Side-chain replacements in a minibinder against a bacterial beta-lactamase hydrolase-like protein

A methionine on a helix was the only sulfur-bearing residue at the site, which otherwise mixed leucines and other hydrophobic residues with polar and charged ones. The target was a bacterial beta-lactamase hydrolase-like protein, and the binder was a 90-residue minibinder. All structures and binding effects came from a computer model, and none was measured.

Target sequence: MNHAQQLNDELIVGPQPSPSELDRFADDGVKTVINLRTAGEDDQPLGPDAEAEEVKSRGMTYLHLPVSMGSLGSATVDEFRRAFKELPKPVLAHCKSGKRAGALAMMHLAVERGISGEKTLEQAEELGFECDQPELKAFVKQYVDAHTCNK

Starting binder sequence: SSSSIRHSMATLRFSAELLLVLLDDLARIRDPAEREAAAREAMRDFRVLDMRAQRLGSEEAEELARRVARRMDEAFRRAFGDEGYDRRHQ

The two are predicted to dock like this:
Amino acid sequence: MNHAQQLNDELIVGPQPSPSELDRFADDGVKTVINLRTAGEDDQPLGPDAEAEEVKSRGMTYLHLPVSMGSLGSATVDEFRRAFKELPKPVLAHCKSGKRAGALAMMHLAVERGISGEKTLEQAEELGFECDQPELKAFVKQYVDAHTCNK
Amino acid sequence: SSSSIRHSMATLRFSAELLLVLLDDLARIRDPAEREAAAREAMRDFRVLDMRAQRLGSEEAEELARRVARRMDEAFRRAFGDEGYDRRHQ
Repeated sequence: MNHAQQLNDELIVGPQPSPSELDRFADDGVKTVINLRTAGEDDQPLGPDAEAEEVKSRGMTYLHLPVSMGSLGSATVDEFRRAFKELPKPVLAHCKSGKRAGALAMMHLAVERGISGEKTLEQAEELGFECDQPELKAFVKQYVDAHTCNK
Repeated sequence: SSSSIRHSMATLRFSAELLLVLLDDLARIRDPAEREAAAREAMRDFRVLDMRAQRLGSEEAEELARRVARRMDEAFRRAFGDEGYDRRHQ
């Protein structure tokens, strides 16, 4: 994914923004930036502390919530969902390429709207957030189905 | 300044599906205040959807927006009765 994608009126996901892209997001009315990258990742234009300064200097709220795909679990998704509910909207959630941000956002939206895990995986693939690893697909389906069956 | 957000038929269809799910659930909400809040959310989502469809400018995008608008009118009649619901600004 080369650009940010707006998933609904409150949630935008994409790759890590440059400082000039942060200007444009602020001008477009984004209120919060969530950085999902871990501090030691390669090819970070700005580390988390430097990005925090750039985001806050533009009047936006910043949250660093590091996520690796290898450790993605229910606690991580629950934390993202709790943080999103409390943060000023619209929110830009980003990682390196947007795939981690997309996966978390899609699970959140599916739970909010009662969309099945199977449908969530189909939609994610169409938007470029595909989960090709069987273990990750199983997790996404399990998480979403567990949270939508109790509605 | 130019937007960094990409708009496509894929994201438009996704947004439409989310809105249609909200609309399908609208009549099942029994609390009037909750139902009204959901209707306001649907109107906000539709305004954004319609604007994005116009920005794309394709016949497919415009037809999708018209289809969602018809489904919203039907859902509002079902949820609020034959007198309808003023969708313009609540």

Each mutant was built on the running best and compared with it. Target residues are labelled as such, and all others belong to the binder.

1. H7R replaced a loop histidine in the starting design, which had no reliable pose and therefore no assignable contacts. The mutant ranked lower and was dropped. Its placement was also uncertain, leaving no structural explanation.

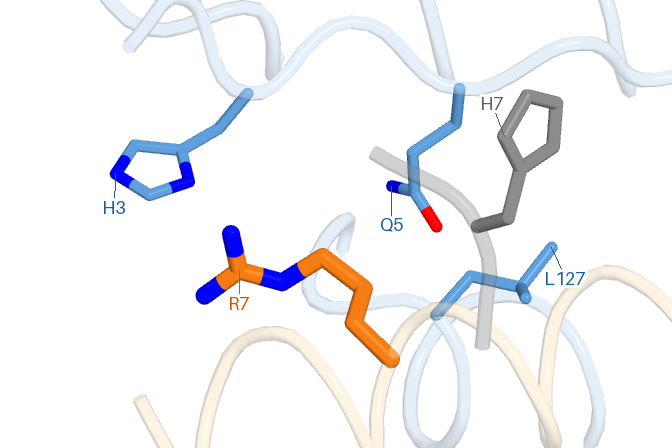
H7R near target H3, Q5 and L127, with the old side chain in gray, the new one in orange and target residues in blue. Throughout, dashed lines are the polar contacts of just the one model drawn; the text follows the consensus of the predictions, so the two can differ.

2. S1T+S3D+E17M changed two loop serines and a helix 1 glutamate, all without known partners. Predicted affinity was lower. The pose remained unresolved, and no single replacement could be blamed.

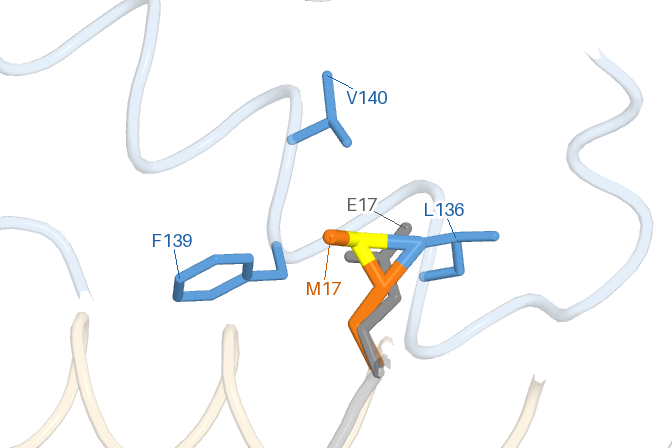
E17M with target L136, F139 and V140.

3. T11V exchanged a hydroxyl for a methyl on helix 1, where the threonine's contacts were unknown. The replacement was predicted to impair binding. No dependable pose emerged to show whether the hydroxyl had mattered.

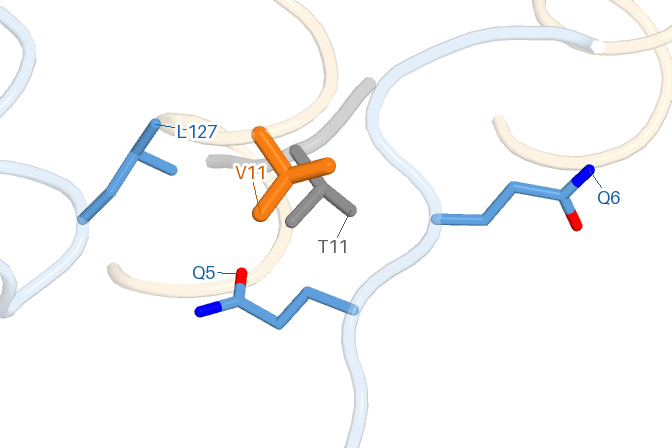
T11V beside target Q5, Q6 and L127.

4. S3K+T11I put a positive charge in the loop and a larger hydrophobic group at position 11, again with no earlier contacts to go on. The modelled interaction got weaker, and the binder still could not be placed. Both mutants lacking T11 had fallen behind, which hinted at a preference for its polar side chain, although S3K confounded the comparison.

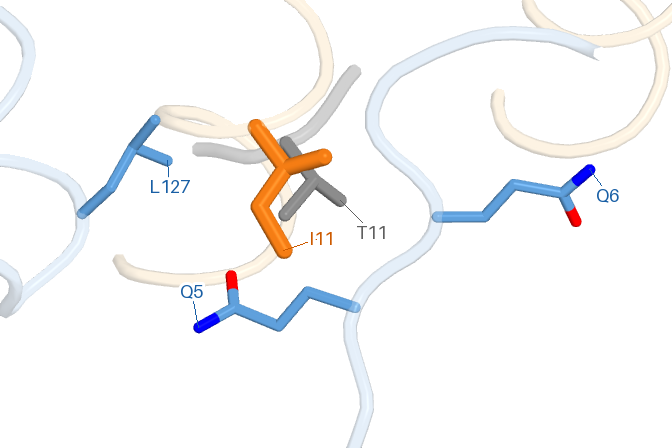
T11I beside target Q5, Q6 and L127.

5. R52Q turned a helix 2 arginine with no established partner into a shorter, neutral amide. Predicted affinity was far higher, and the mutant became the running best. A well-defined pose appeared, with Q52 hydrogen-bonded to the backbone of target Q6. Glutamine probably suited this strand because its amide can pair with exposed peptide groups without bringing arginine's length and charge.

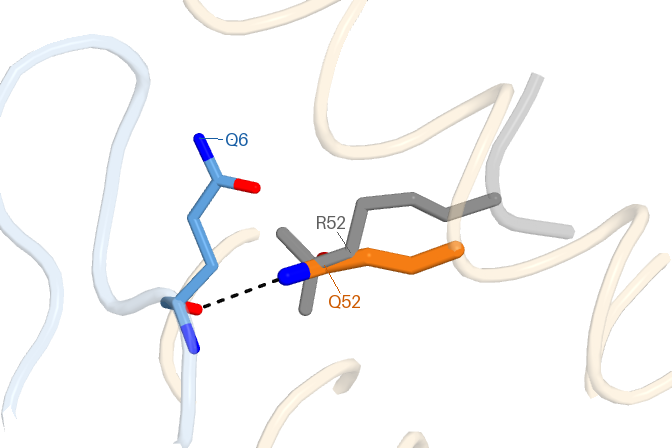
R52Q next to target Q6.

6. F14Q+R44K+Q52Y altered both contacting helices. F14 had nestled among target L7, M106, L109, Q123 and L127, R44 had formed a salt bridge with target D9, and Q52 had bonded to the target Q6 backbone. The combination was predicted to destabilize the complex severely. The pose became uncertain. A polar amide in a largely hydrophobic pocket was a plausible cause, but either of the other replacements could have contributed.

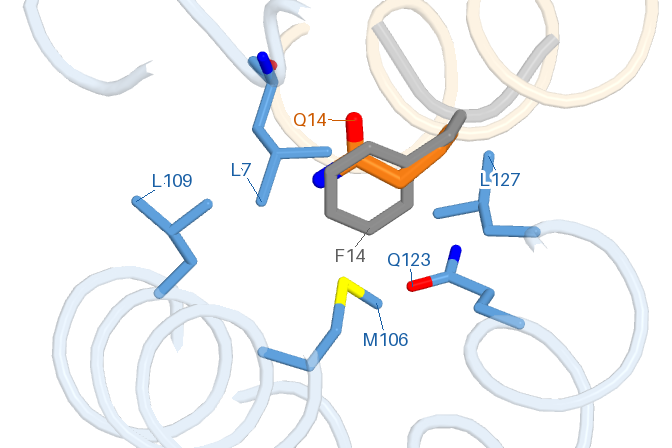
F14Q among target L7, M106, L109, Q123 and L127.

7. R6E+E17M+L18E rearranged the charges on the loop and helix 1. R6 had rested on target H3 and paired its backbone with target A4. E17 had made a salt bridge to target K119 and a hydrogen bond to target Q123, while L18 had lain against target L109 and R113, its backbone bonded to the latter. The mutant ranked far lower. With no trustworthy pose, the reason could only be inferred: a salt bridge was removed, and a carboxylate took the place of a packed leucine.

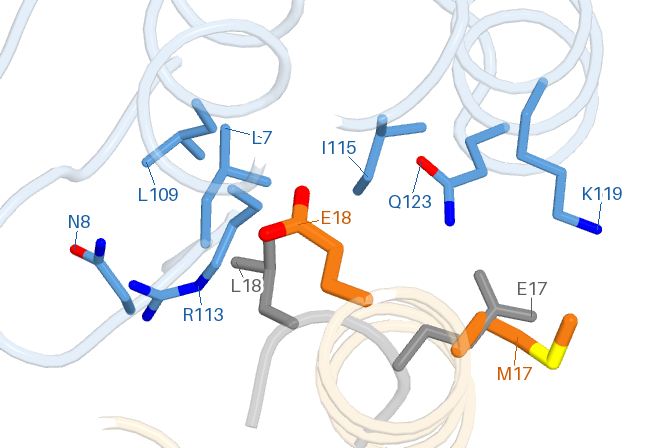
L18E and E17M with target residues including L109, R113, K119 and Q123.

8. F14Y+E17M+E41Y added a hydroxyl to the ring in the pocket and replaced the glutamates paired with target K119 and R113. The modelled interaction got much weaker, and no clear binding mode remained. Losing the salt bridges or burying the hydroxyl could each have been responsible.

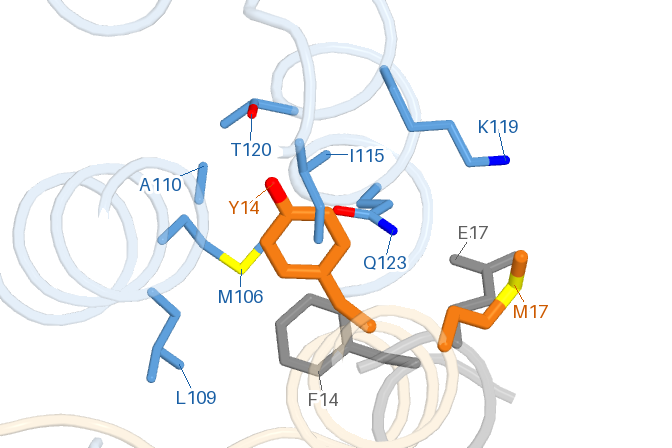
F14Y and E17M with target residues including M106, L109, K119 and Q123.

9. E17D shortened the acid that reached target K119 and Q123. Predicted affinity was essentially unchanged, and the running best kept E17. Aspartate made the same salt bridge and hydrogen bond, suggesting that the position tolerated either length of acidic side chain.

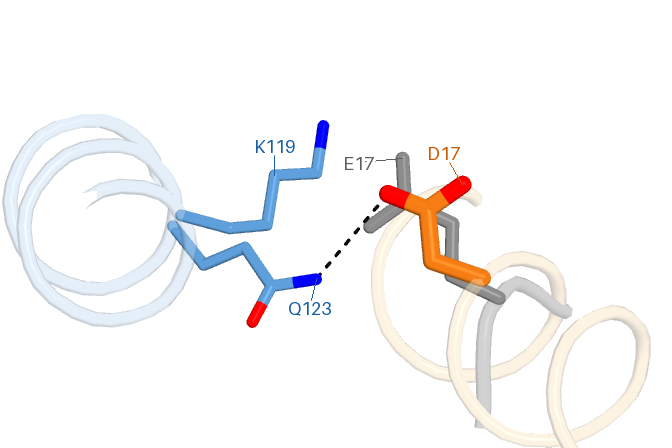
E17D with target K119 and Q123.

10. S2R+A10D+L19Y changed the rim of the interface. The S2 backbone had hydrogen-bonded to target R24, A10 had grazed target E126 and L127, and L19 had brushed target R113. Together the replacements were predicted to impair binding greatly. The binder lost its defined placement, possibly through repulsion between R2 and target R24 or between D10 and target E126.

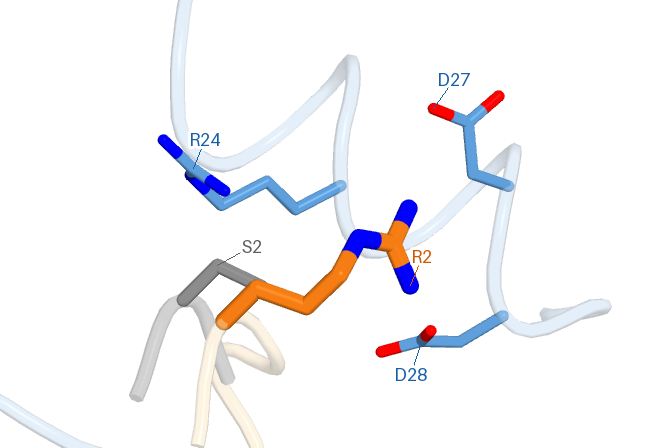
S2R near target R24, D27 and D28.

11. H7R+S15Q+V21P replaced a histidine with no lasting contact, a serine that only just reached target Q6 and L7, and a valine lying against target R113. The mutant was predicted to stabilize the complex, and all three replacements were carried forward. Q15 hydrogen-bonded to the target Q6 backbone, R7 skimmed target Q5 and L127, and P21 lightly touched target R113. Elsewhere, D45 gained a hydrogen bond to the target D9 backbone, while S4 and R6 lost their backbone bonds to target A4, and R6 left target H3. Glutamine's longer reach was a plausible but unisolated source of the gain. H7R alone had ranked lower in the starting background.

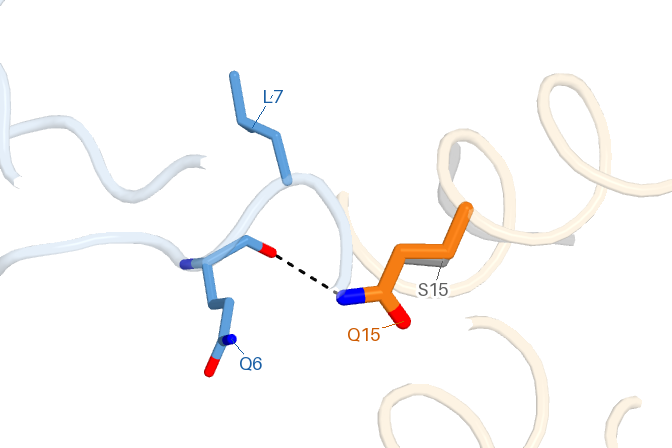
S15Q beside target Q6 and L7.

12. A10W+F14M enlarged an alanine that now sat against target E126 and replaced the ring in the pocket around target M106. Predicted affinity was much lower. No reliable pose survived, perhaps because tryptophan crowded the rim while methionine filled the pocket less well.

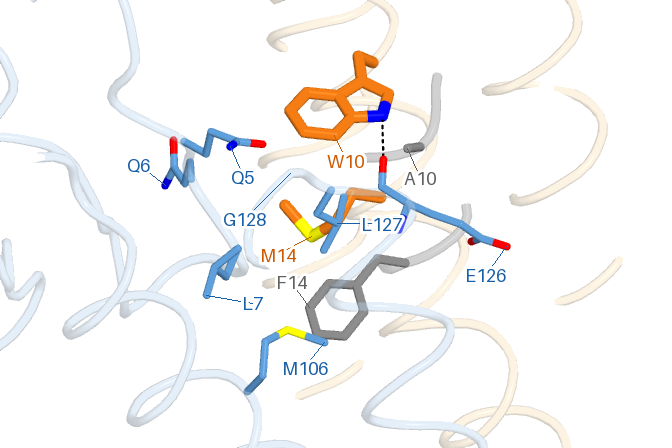
F14M and A10W with target residues including L7, M106, E126 and L127.

13. S4A+M51R+D82E changed residues in the loop, helix 2 and helix 4, none in persistent contact with the target. This mutant ranked higher and took over as the running best. The new residues made no lasting contacts either, so the interface did not explain the gain.

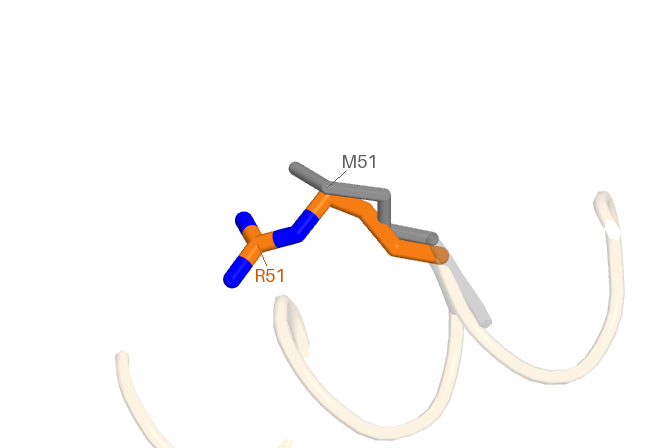
M51R, with no target residue near enough to be drawn.

14. E63A removed a helix 3 carboxylate that had no regular partner on the target. The modelled interaction stayed about as strong, and the replacement was not kept. A63 was equally uninvolved, consistent with a position outside the interface.

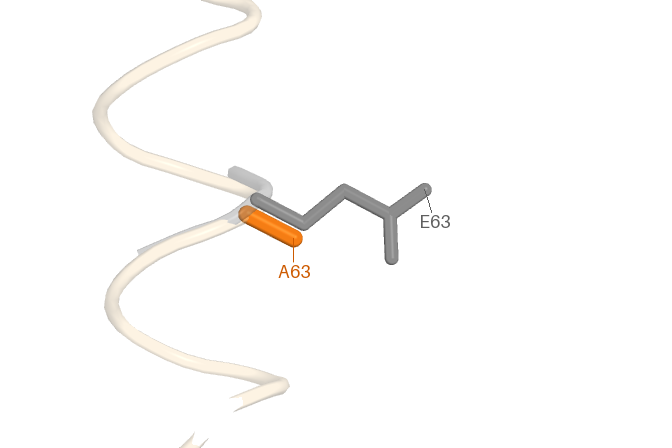
E63A, with no target residue within drawing range.

15. F14M, this time alone, replaced the ring held among target L7, M106, L109, Q123 and L127. It was predicted to destabilize the complex. Methionine still touched target L7, M106 and L127 but lost target L109 and Q123, so the broad, rigid ring probably filled the pocket better than a slender chain. The steeper fall of mutant 12 suggested an added cost from A10W, although the backgrounds differed.

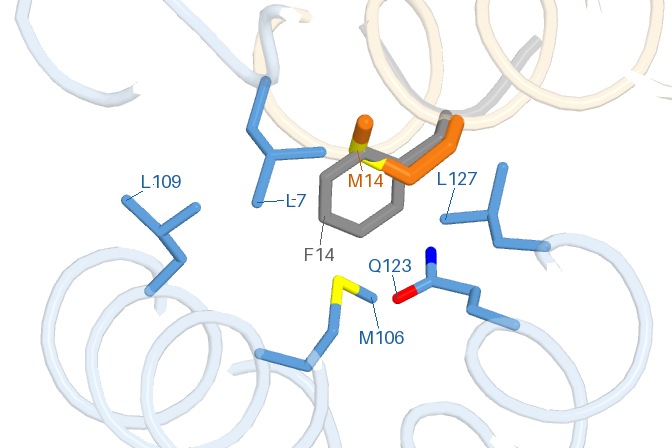
F14M among target L7, M106, L109, Q123 and L127.

16. Q15K+E17Q+R44K changed the partners of the target Q6 backbone, of target K119 and Q123, and of target D9, respectively. The mutant ranked far below the running best and could not be placed with confidence. Modest-looking changes may have added up: lysine cannot accept a hydrogen bond as Q15 could, Q17 cannot form a salt bridge, and K44 lacks arginine's flat, multi-donor head.

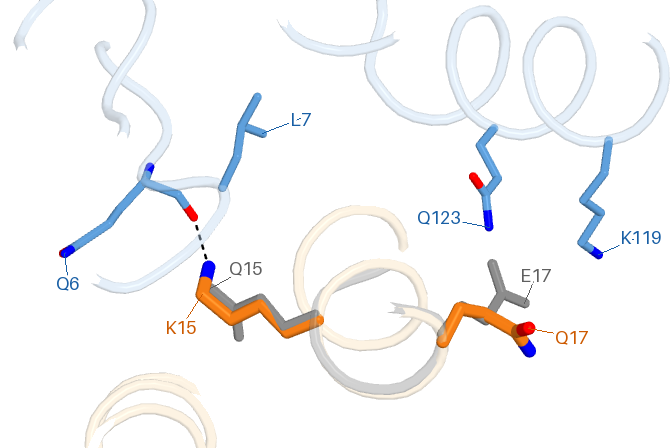
E17Q and Q15K with target Q6, L7, K119 and Q123.

17. R7L+L20Y replaced a loop arginine that by now leaned on target L127 and a helix 1 leucine with no consistent contact. The pair was predicted to improve binding and was kept. Neither new residue steadily engaged the target, but the pose shifted. Binder A4 settled against target F25 and I5 against target Q6 and I12, while A10 left target E126 and V48 left target N8. The benefit may have come indirectly from this loop packing and could not be assigned to either replacement.

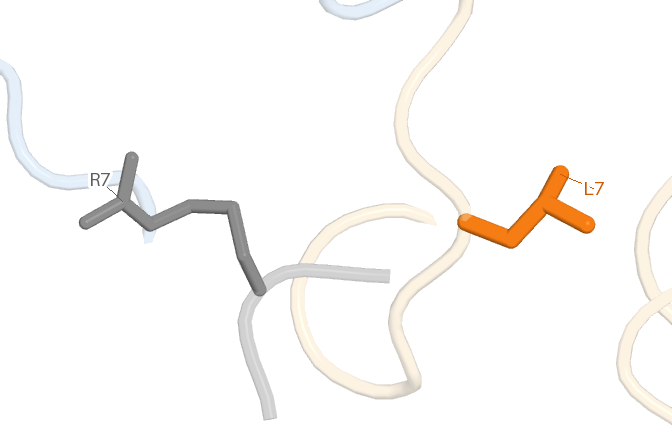
R7L, with no target residue close enough to appear.

Mutant 17 was the overall best. It carried S4A+H7L+S15Q+L20Y+V21P+M51R+R52Q+D82E relative to the start, ranked far higher and had a confidently predicted interface.

Final binder sequence: SSSAIRLSMATLRFQAELLYPLLDDLARIRDPAEREAAAREAMRDFRVLDRQAQRLGSEEAEELARRVARRMDEAFRRAFGEEGYDRRHQ

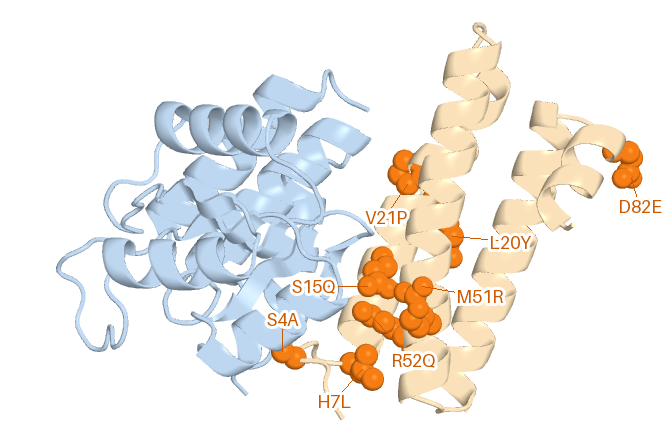
The whole final complex, with the target in pale blue, the binder in pale orange and side chains that differ from the start as orange spheres.

Against this target, the predictions favored phenylalanine at position 14, in the pocket formed by target L7, M106, L109, Q123 and L127. Nonpolar neighbors extended that patch, with L18 on target L109, and P21 and L22 on target R113. Complementary charges lay around it: either acid at position 17 for target K119, E41 and D45 for target R113, and R44 for target D9. Support for these charges came from the modelled contacts and from combined replacements, so their individual worth remained uncertain.

Along the target's N-terminal segment, the favored design offered neutral hydrogen-bonding groups: T11 for target Q5, Q15 for the target Q6 backbone, and the backbones of binder A4 and R6, once again paired with target A4. The nonpolar side chains of binder A4, I5 and V48 added packing. Glutamine in place of arginine at position 52 gave the only large predicted gain, although Q52 was not among the final contacts.

The predictions disfavored methionine at position 14 and, in the starting background, valine at 11 or arginine at 7. They also went against combinations that put polar groups into the hydrophobic patch, removed the acid at 17, or brought bulk or like charge to position 10 beside target E126.